The starting design was a 125-residue nanobody directed at a histidine triad nucleotide-binding protein from a Chloroflexota bacterium. Every structure and binding outcome described here came from computation, and none was measured.

Target: MFSYDEENIFAKIINGEIPADTVYEDDDFICFRDIAPQAPVHLLIIPKHHKVPSIAAIEKDDAQWIGQMMVRASAVAKEQGLNETGYRLVFNCGSGGGQTVFHLHLHIIGGEQLSGSMV

Starting nanobody: DVQLVESGGGLVQPGGSLRLSCAASGRTDNIFTMGWFRQAPGKAREFVVAINIFDITRDAVSLEGRFTISRDNAKNTVYLQINSLRPEDTAVYYCASSLRLTLKGASSEDDYNYWGQGTLVTVSS

The two are predicted to dock like this:
Amino acid sequence: MFSYDEENIFAKIINGEIPADTVYEDDDFICFRDIAPQAPVHLLIIPKHHKVPSIAAIEKDDAQWIGQMMVRASAVAKEQGLNETGYRLVFNCGSGGGQTVFHLHLHIIGGEQLSGSMV
Amino acid sequence: DVQLVESGGGLVQPGGSLRLSCAASGRTDNIFTMGWFRQAPGKAREFVVAINIFDITRDAVSLEGRFTISRDNAKNTVYLQINSLRPEDTAVYYCASSLRLTLKGASSEDDYNYWGQGTLVTVSS
């Protein structure tokens, strides 16, 4: 079971307590550059008004805003030029999946040829 | 490499309504935001309203909601509906397009990459 930590670093970015290199923001989502990028373009998109710790915690009533998050991610990837070479969208779930911040976030990774291996 | 063509301007009576159109052509697949600006005689060009591909809008607070933007994605066209027209709305109305998704800078002319030639709206006094 994943619990939401109100003091996580992504919550602090939303509140303006920690600066981020923001590439897109609206009332519902913020997208910013990962501070430790794994590719030439490595972005994180997060919901601003849903305190969901991991993809494992989503429920049926989250379907609409999750869909809107995917639409945002697709448009941001296009804006960043990632359609030319392709990109990967990744949710990490739990420590075994490499998740270290328990505020739902979607990685957008690209800007180069990515490995064909998932792991 | 984007061409923007405004249409629908003309002479209208106070209290009337008018719908302006802006058709985009050329390399339109990277247009993320469209906006309207206007320039009254002897005044600086000012922001009216903008819309992005998510249909999120931002308008100038001073215009009190009388100006509504909408878009038709299939036609690469945005519209400006102007209601309750006043003589002070007389201006050349310009369409502009931006390569940016965010509306945070949409009121600044510097955020826009391409501009139309403008269409004149005259409200009789």

Residues are numbered sequentially along each chain, without an antibody numbering scheme. The nanobody sat across a target helix, spanning Val71 to Glu79, and a neighbouring strand carrying Tyr24 and Glu25. Its CDR1 loop met the helix through Asp29 and Phe32. In CDR2, Phe54 bridged helix and strand, while Ile56 lay against the target's loop residue Asp26. From CDR3, Leu101 also spanned helix and strand, and Lys104 paired with the target's Glu25. All mutations below were made in the nanobody.

The first variant carried Asn30→Asp in CDR1, where the asparagine grazed the target's Lys78. It was predicted to match the starting design, which remained the running best. The aspartate also only grazed Lys78, probably too loosely for its negative charge to matter.

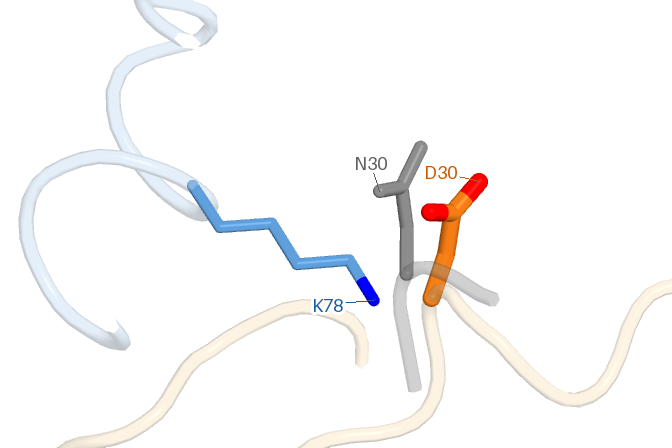
Asn30→Asp beside target Lys78, with the old side chain in gray, the new one in orange and target residues in blue. Here and below, any dashes link polar atoms that lie close in one sampled model; the text follows the consensus of the predictions, so the two can differ.

The nanobody was next altered by Ile53→Val in CDR2 and Thr102→Asp in CDR3. Ile53 had brushed the target's Ala75, and Thr102 its Tyr24 and Glu25. The modelled grip tightened, and this variant became the running best. Val53 made no steady contact, whereas Asp102 packed against Tyr24 and hydrogen-bonded to the backbone of Glu25. A short carboxylate side chain can accept a hydrogen bond from an exposed strand, which made Asp102 the likelier contributor, although the two mutations were not separated.

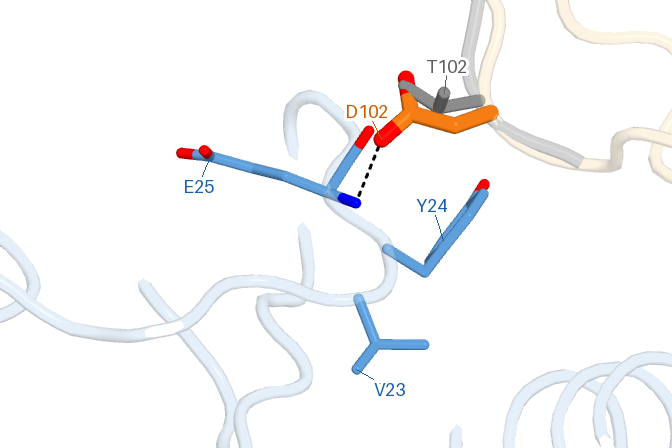
Thr102→Asp beside target Val23, Tyr24 and Glu25.

Ile56→Ser and Asp102→Gly together replaced the side chain resting on the target's Asp26 and the one engaging Tyr24 and Glu25. Predicted binding deteriorated sharply, and no reliable pose emerged. Serine offers little packing surface and glycine has no side chain, so either mutation could have weakened the hold on this side of the site.

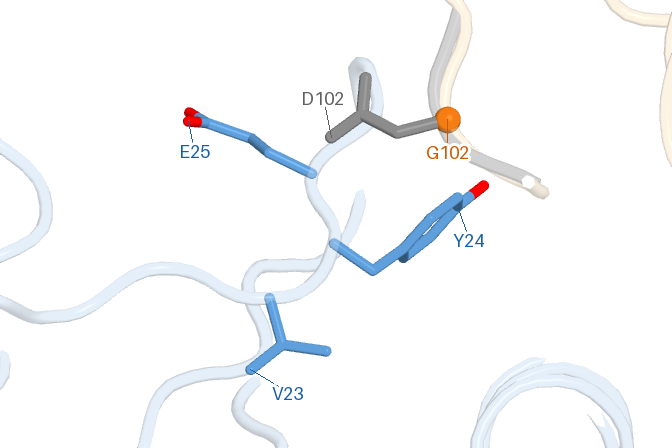
Asp102→Gly beside target Val23, Tyr24 and Glu25.

Asp29→Ser changed a CDR1 residue that made a backbone hydrogen bond with the target's Lys78. The variant was computed to be about level with the running best and was not kept. Ser29 preserved the bond, suggesting that this contact did not need the aspartate's charge.

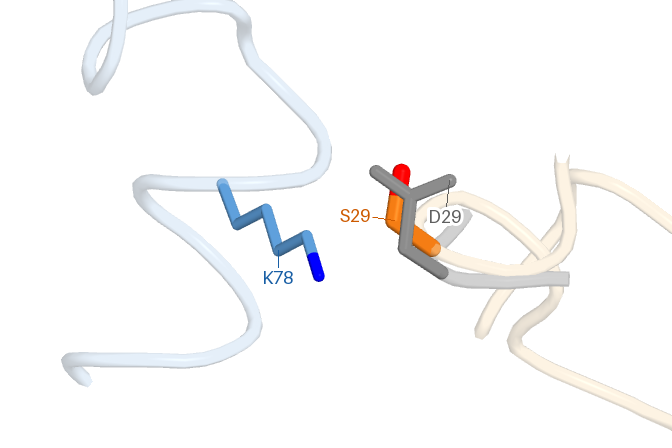
Asp29→Ser beside target Lys78.

Val53→Ile restored the original residue at a position with no steady contact, while Leu99→Thr replaced a CDR3 residue at the fringe of the target's Glu79. The predicted grip stayed much as it was, and neither mutation was carried forward. Ile53 brushed Ala75 again, and Thr99 barely reached Glu79. Both positions seemed tolerant of these swaps, which pointed further toward Asp102 as the source of the earlier gain.

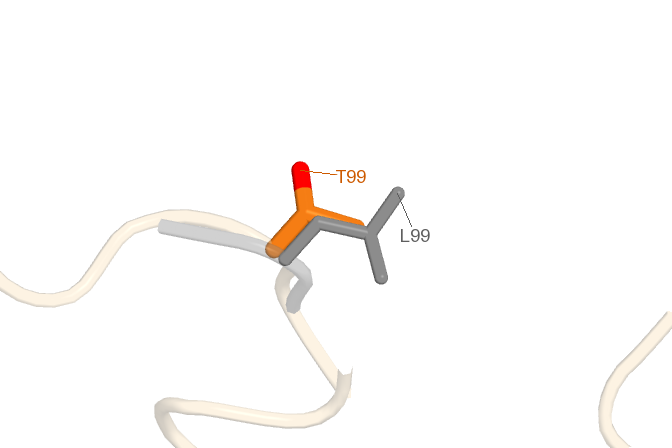
Leu99→Thr, with no target residue near enough to be drawn.

Phe54→Ser and Ile56→Thr came together in CDR2. Phe54 had packed against the target's Tyr24, Val71, Arg72 and Ala75, and Ile56 against Asp26. Binding was predicted to fall steeply, with no trustworthy placement of the nanobody. A small hydroxyl side chain cannot cover the largely nonpolar patch that the phenyl ring occupied, a plausible cause, though Thr56 may have shared the blame.

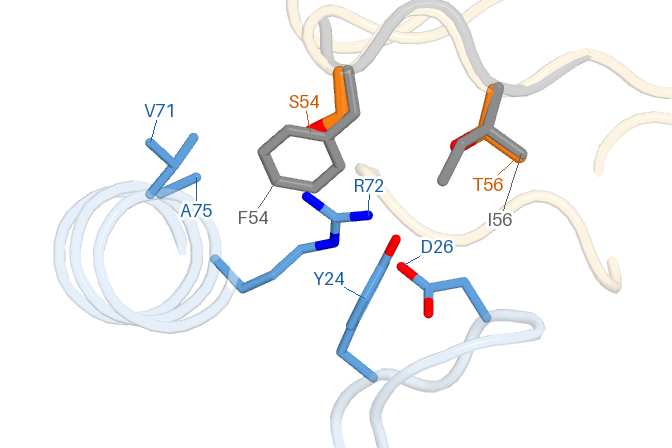
Phe54→Ser and Ile56→Thr, laid onto the earlier design's pose, with target Tyr24, Asp26, Val71, Arg72 and Ala75.

Asp102→Lys reversed the charge of the residue that lay against the target's Tyr24 and bonded to the Glu25 backbone. This variant underperformed the running best in the prediction. Lys102 only skimmed Tyr24, and the hydrogen bond was gone. Despite the acidic target residues nearby, a positive charge did not help here, probably because lysine is too long for the spot and cannot accept a hydrogen bond through its side chain.

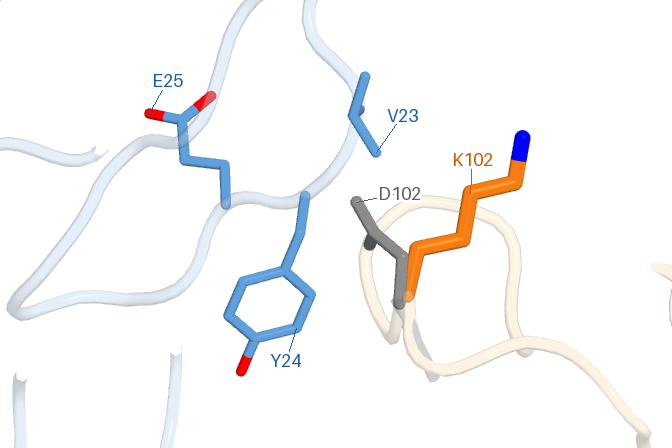
Asp102→Lys beside target Val23, Tyr24 and Glu25.

The next variant combined Phe54→Val with Leu101→Gly. Phe54 had covered the patch between the target's Tyr24 and its helix. Leu101 had packed against Tyr24, Ala75 and Val76 and made a backbone hydrogen bond with Glu79. The computed grip loosened greatly, leaving no dependable pose. Valine is hydrophobic but much smaller than phenylalanine, and glycine leaves the leucine's space empty, so the pair probably hollowed out the centre of the interface.

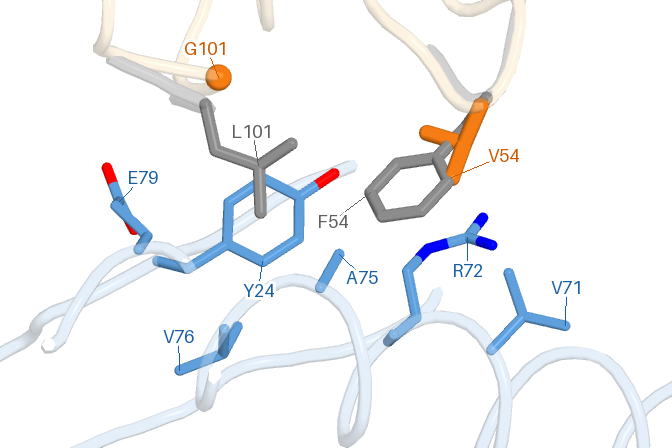
Phe54→Val and Leu101→Gly, laid onto the earlier design's pose, with target Tyr24, Val71, Arg72, Ala75, Val76 and Glu79.

Lys104→Arg and Asp111→Tyr were both in CDR3. Lys104 had formed a salt bridge with the target's Glu25, while Asp111 had no steady contact. Predicted binding improved, and both mutations entered the running best. Arg104 kept the salt bridge, and Tyr111 likewise made no lasting contact. Arginine's flat guanidinium group may pair better with a carboxylate, or removing Asp111's charge may have helped near an acidic surface, but the contacts did not distinguish these explanations.

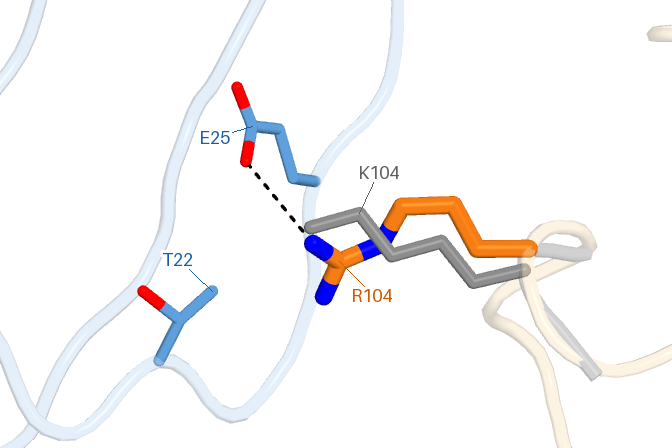
Lys104→Arg beside target Thr22 and Glu25.

Phe32→Leu changed the CDR1 ring that packed against the target's Lys78 and Glu79, and Arg100→Ile changed a CDR3 residue that lightly touched Glu79. The variant was predicted to fall far short of the running best and could not be placed with confidence. Leucine offers less flat surface to those long target side chains, and isoleucine removes a positive charge near Glu79. Either loss might have been responsible.

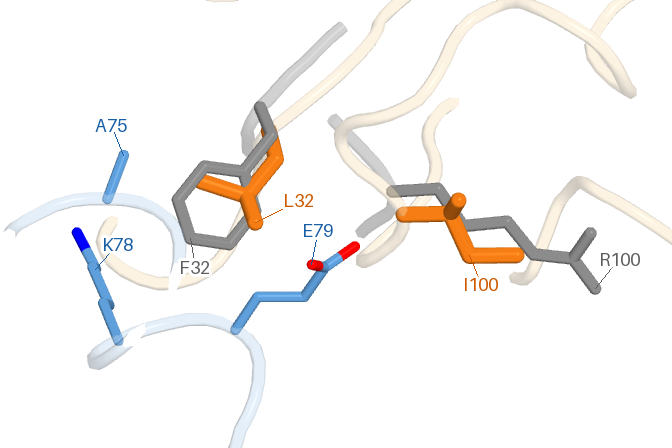
Phe32→Leu and Arg100→Ile beside target Ala75, Lys78 and Glu79.

Thr33→Ile altered a CDR1 residue with no steady target contact. The modelled grip strengthened, and the mutation joined the running best. Ile33 made no steady contact either, so the interface contacts did not explain the gain. The more hydrophobic side chain may have supported the binding loops from within the nanobody.

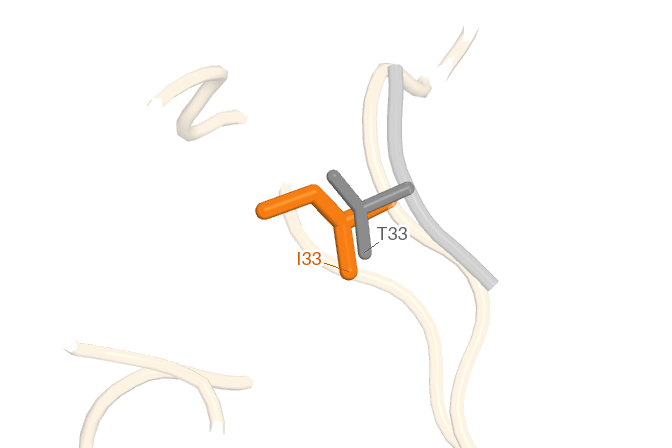
Thr33→Ile, with no target residue near enough to be drawn.

Leu99→Ala shortened the residue bordering the target's Glu79, and Asp102→Thr restored the original residue at the position engaging Tyr24 and Glu25. Predicted binding dropped by a large margin. Yet Ala99 still grazed Glu79, and Thr102 retained both the packing and the hydrogen bond to the Glu25 backbone, so the contacts left the drop unexplained. Aspartate may have made the stronger bond, or alanine may have given CDR3 too little support.

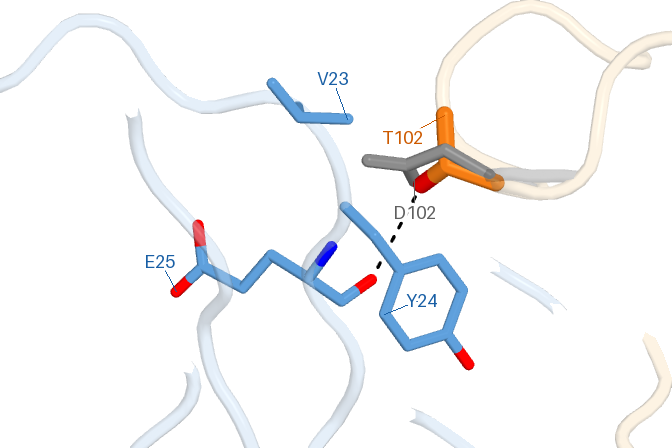
Asp102→Thr beside target Val23, Tyr24 and Glu25.

Asp102→Lys was then combined with Ser108→Pro. Asp102 had held the target's strand at Tyr24 and Glu25, while Ser108, further along CDR3, had no steady contact. The variant was computed to be far weaker than the running best, with no credible pose. Lys102 alone had already been unfavourable in an earlier design, and proline's rigid backbone may have added to the loss by distorting the loop.

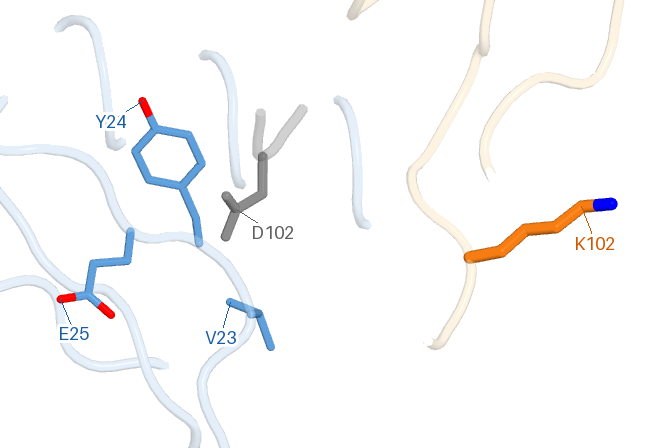
Asp102→Lys, laid onto the earlier design's pose, with target Val23, Tyr24 and Glu25.

Leu101→Phe enlarged the residue nestled against the target's Tyr24, Ala75 and Val76, and Arg104→Gly removed the side chain that lay along Glu25 and formed a salt bridge with it. The predicted grip slackened severely, and the pose became uncertain. The ring may have been too bulky for the leucine's niche, but the missing charge pair could equally have accounted for the result.

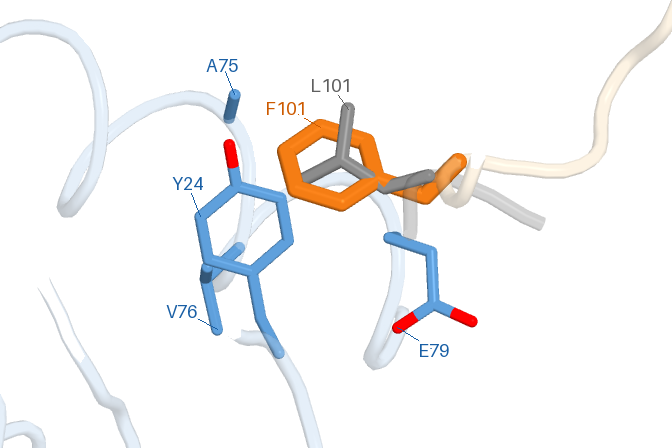
Leu101→Phe beside target Tyr24, Ala75, Val76 and Glu79.

Asp29→Glu lengthened the residue with the backbone hydrogen bond to the target's Lys78, while Arg104→Phe put an aromatic ring in place of Glu25's partner. Binding was expected to be much poorer, and no convincing pose was found. Since position 29 had tolerated serine, suspicion fell mainly on Phe104, which cannot form a salt bridge, although neither mutation was tested alone.

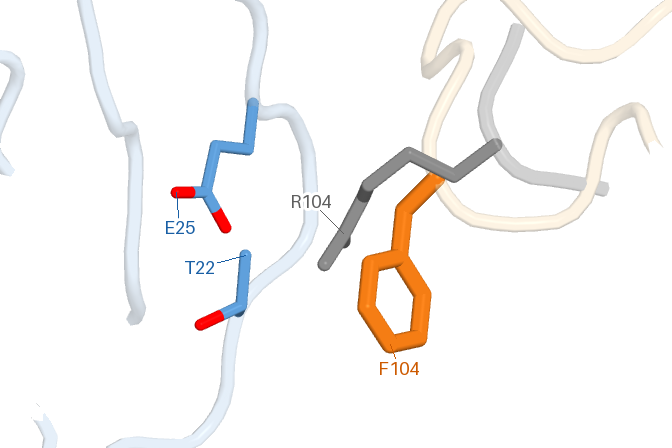
Arg104→Phe beside target Thr22 and Glu25.

The best design overall was the variant that added Thr33→Ile to Ile53→Val, Thr102→Asp, Lys104→Arg and Asp111→Tyr. It was predicted to bind far better than the starting nanobody, with a confidently modelled interface. In that model the nanobody's Arg100, though unchanged, formed a salt bridge with the target's Glu79.

Final nanobody: DVQLVESGGGLVQPGGSLRLSCAASGRTDNIFIMGWFRQAPGKAREFVVAINVFDITRDAVSLEGRFTISRDNAKNTVYLQINSLRPEDTAVYYCASSLRLDLRGASSEDYYNYWGQGTLVTVSS

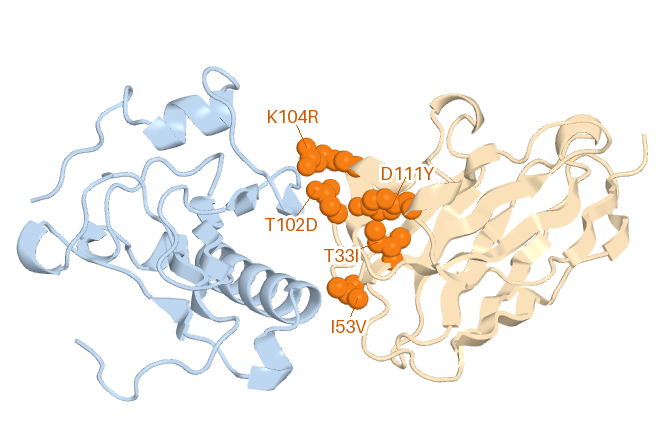
The whole final complex, with the target in pale blue, the nanobody in pale orange and the side chains that differ from the start as orange spheres.

Taken together, the predictions favoured a hydrophobic centre flanked by polar anchors. The patch formed by the target's Tyr24, Val71, Ala75 and Val76 was best served by an aromatic ring at nanobody position 54 and a leucine-sized side chain at 101, with Phe32 and Ile56 packing on either side. The target's strand suited a short acid at 102 for the Glu25 backbone and a positive residue at 104 for the Glu25 side chain, while Arg100 complemented Glu79 on the helix. Isoleucine was preferred over threonine at 33 despite making no steady contact, and the conservative swaps at 30 and 53, like serine at 29, made little apparent difference.

The predictions argued against lysine at 102, shrinking the packing residues, and removing the positive charges at 100 and 104. Only the first of these was tested alone, so the others rested on paired mutations and were less certain position by position.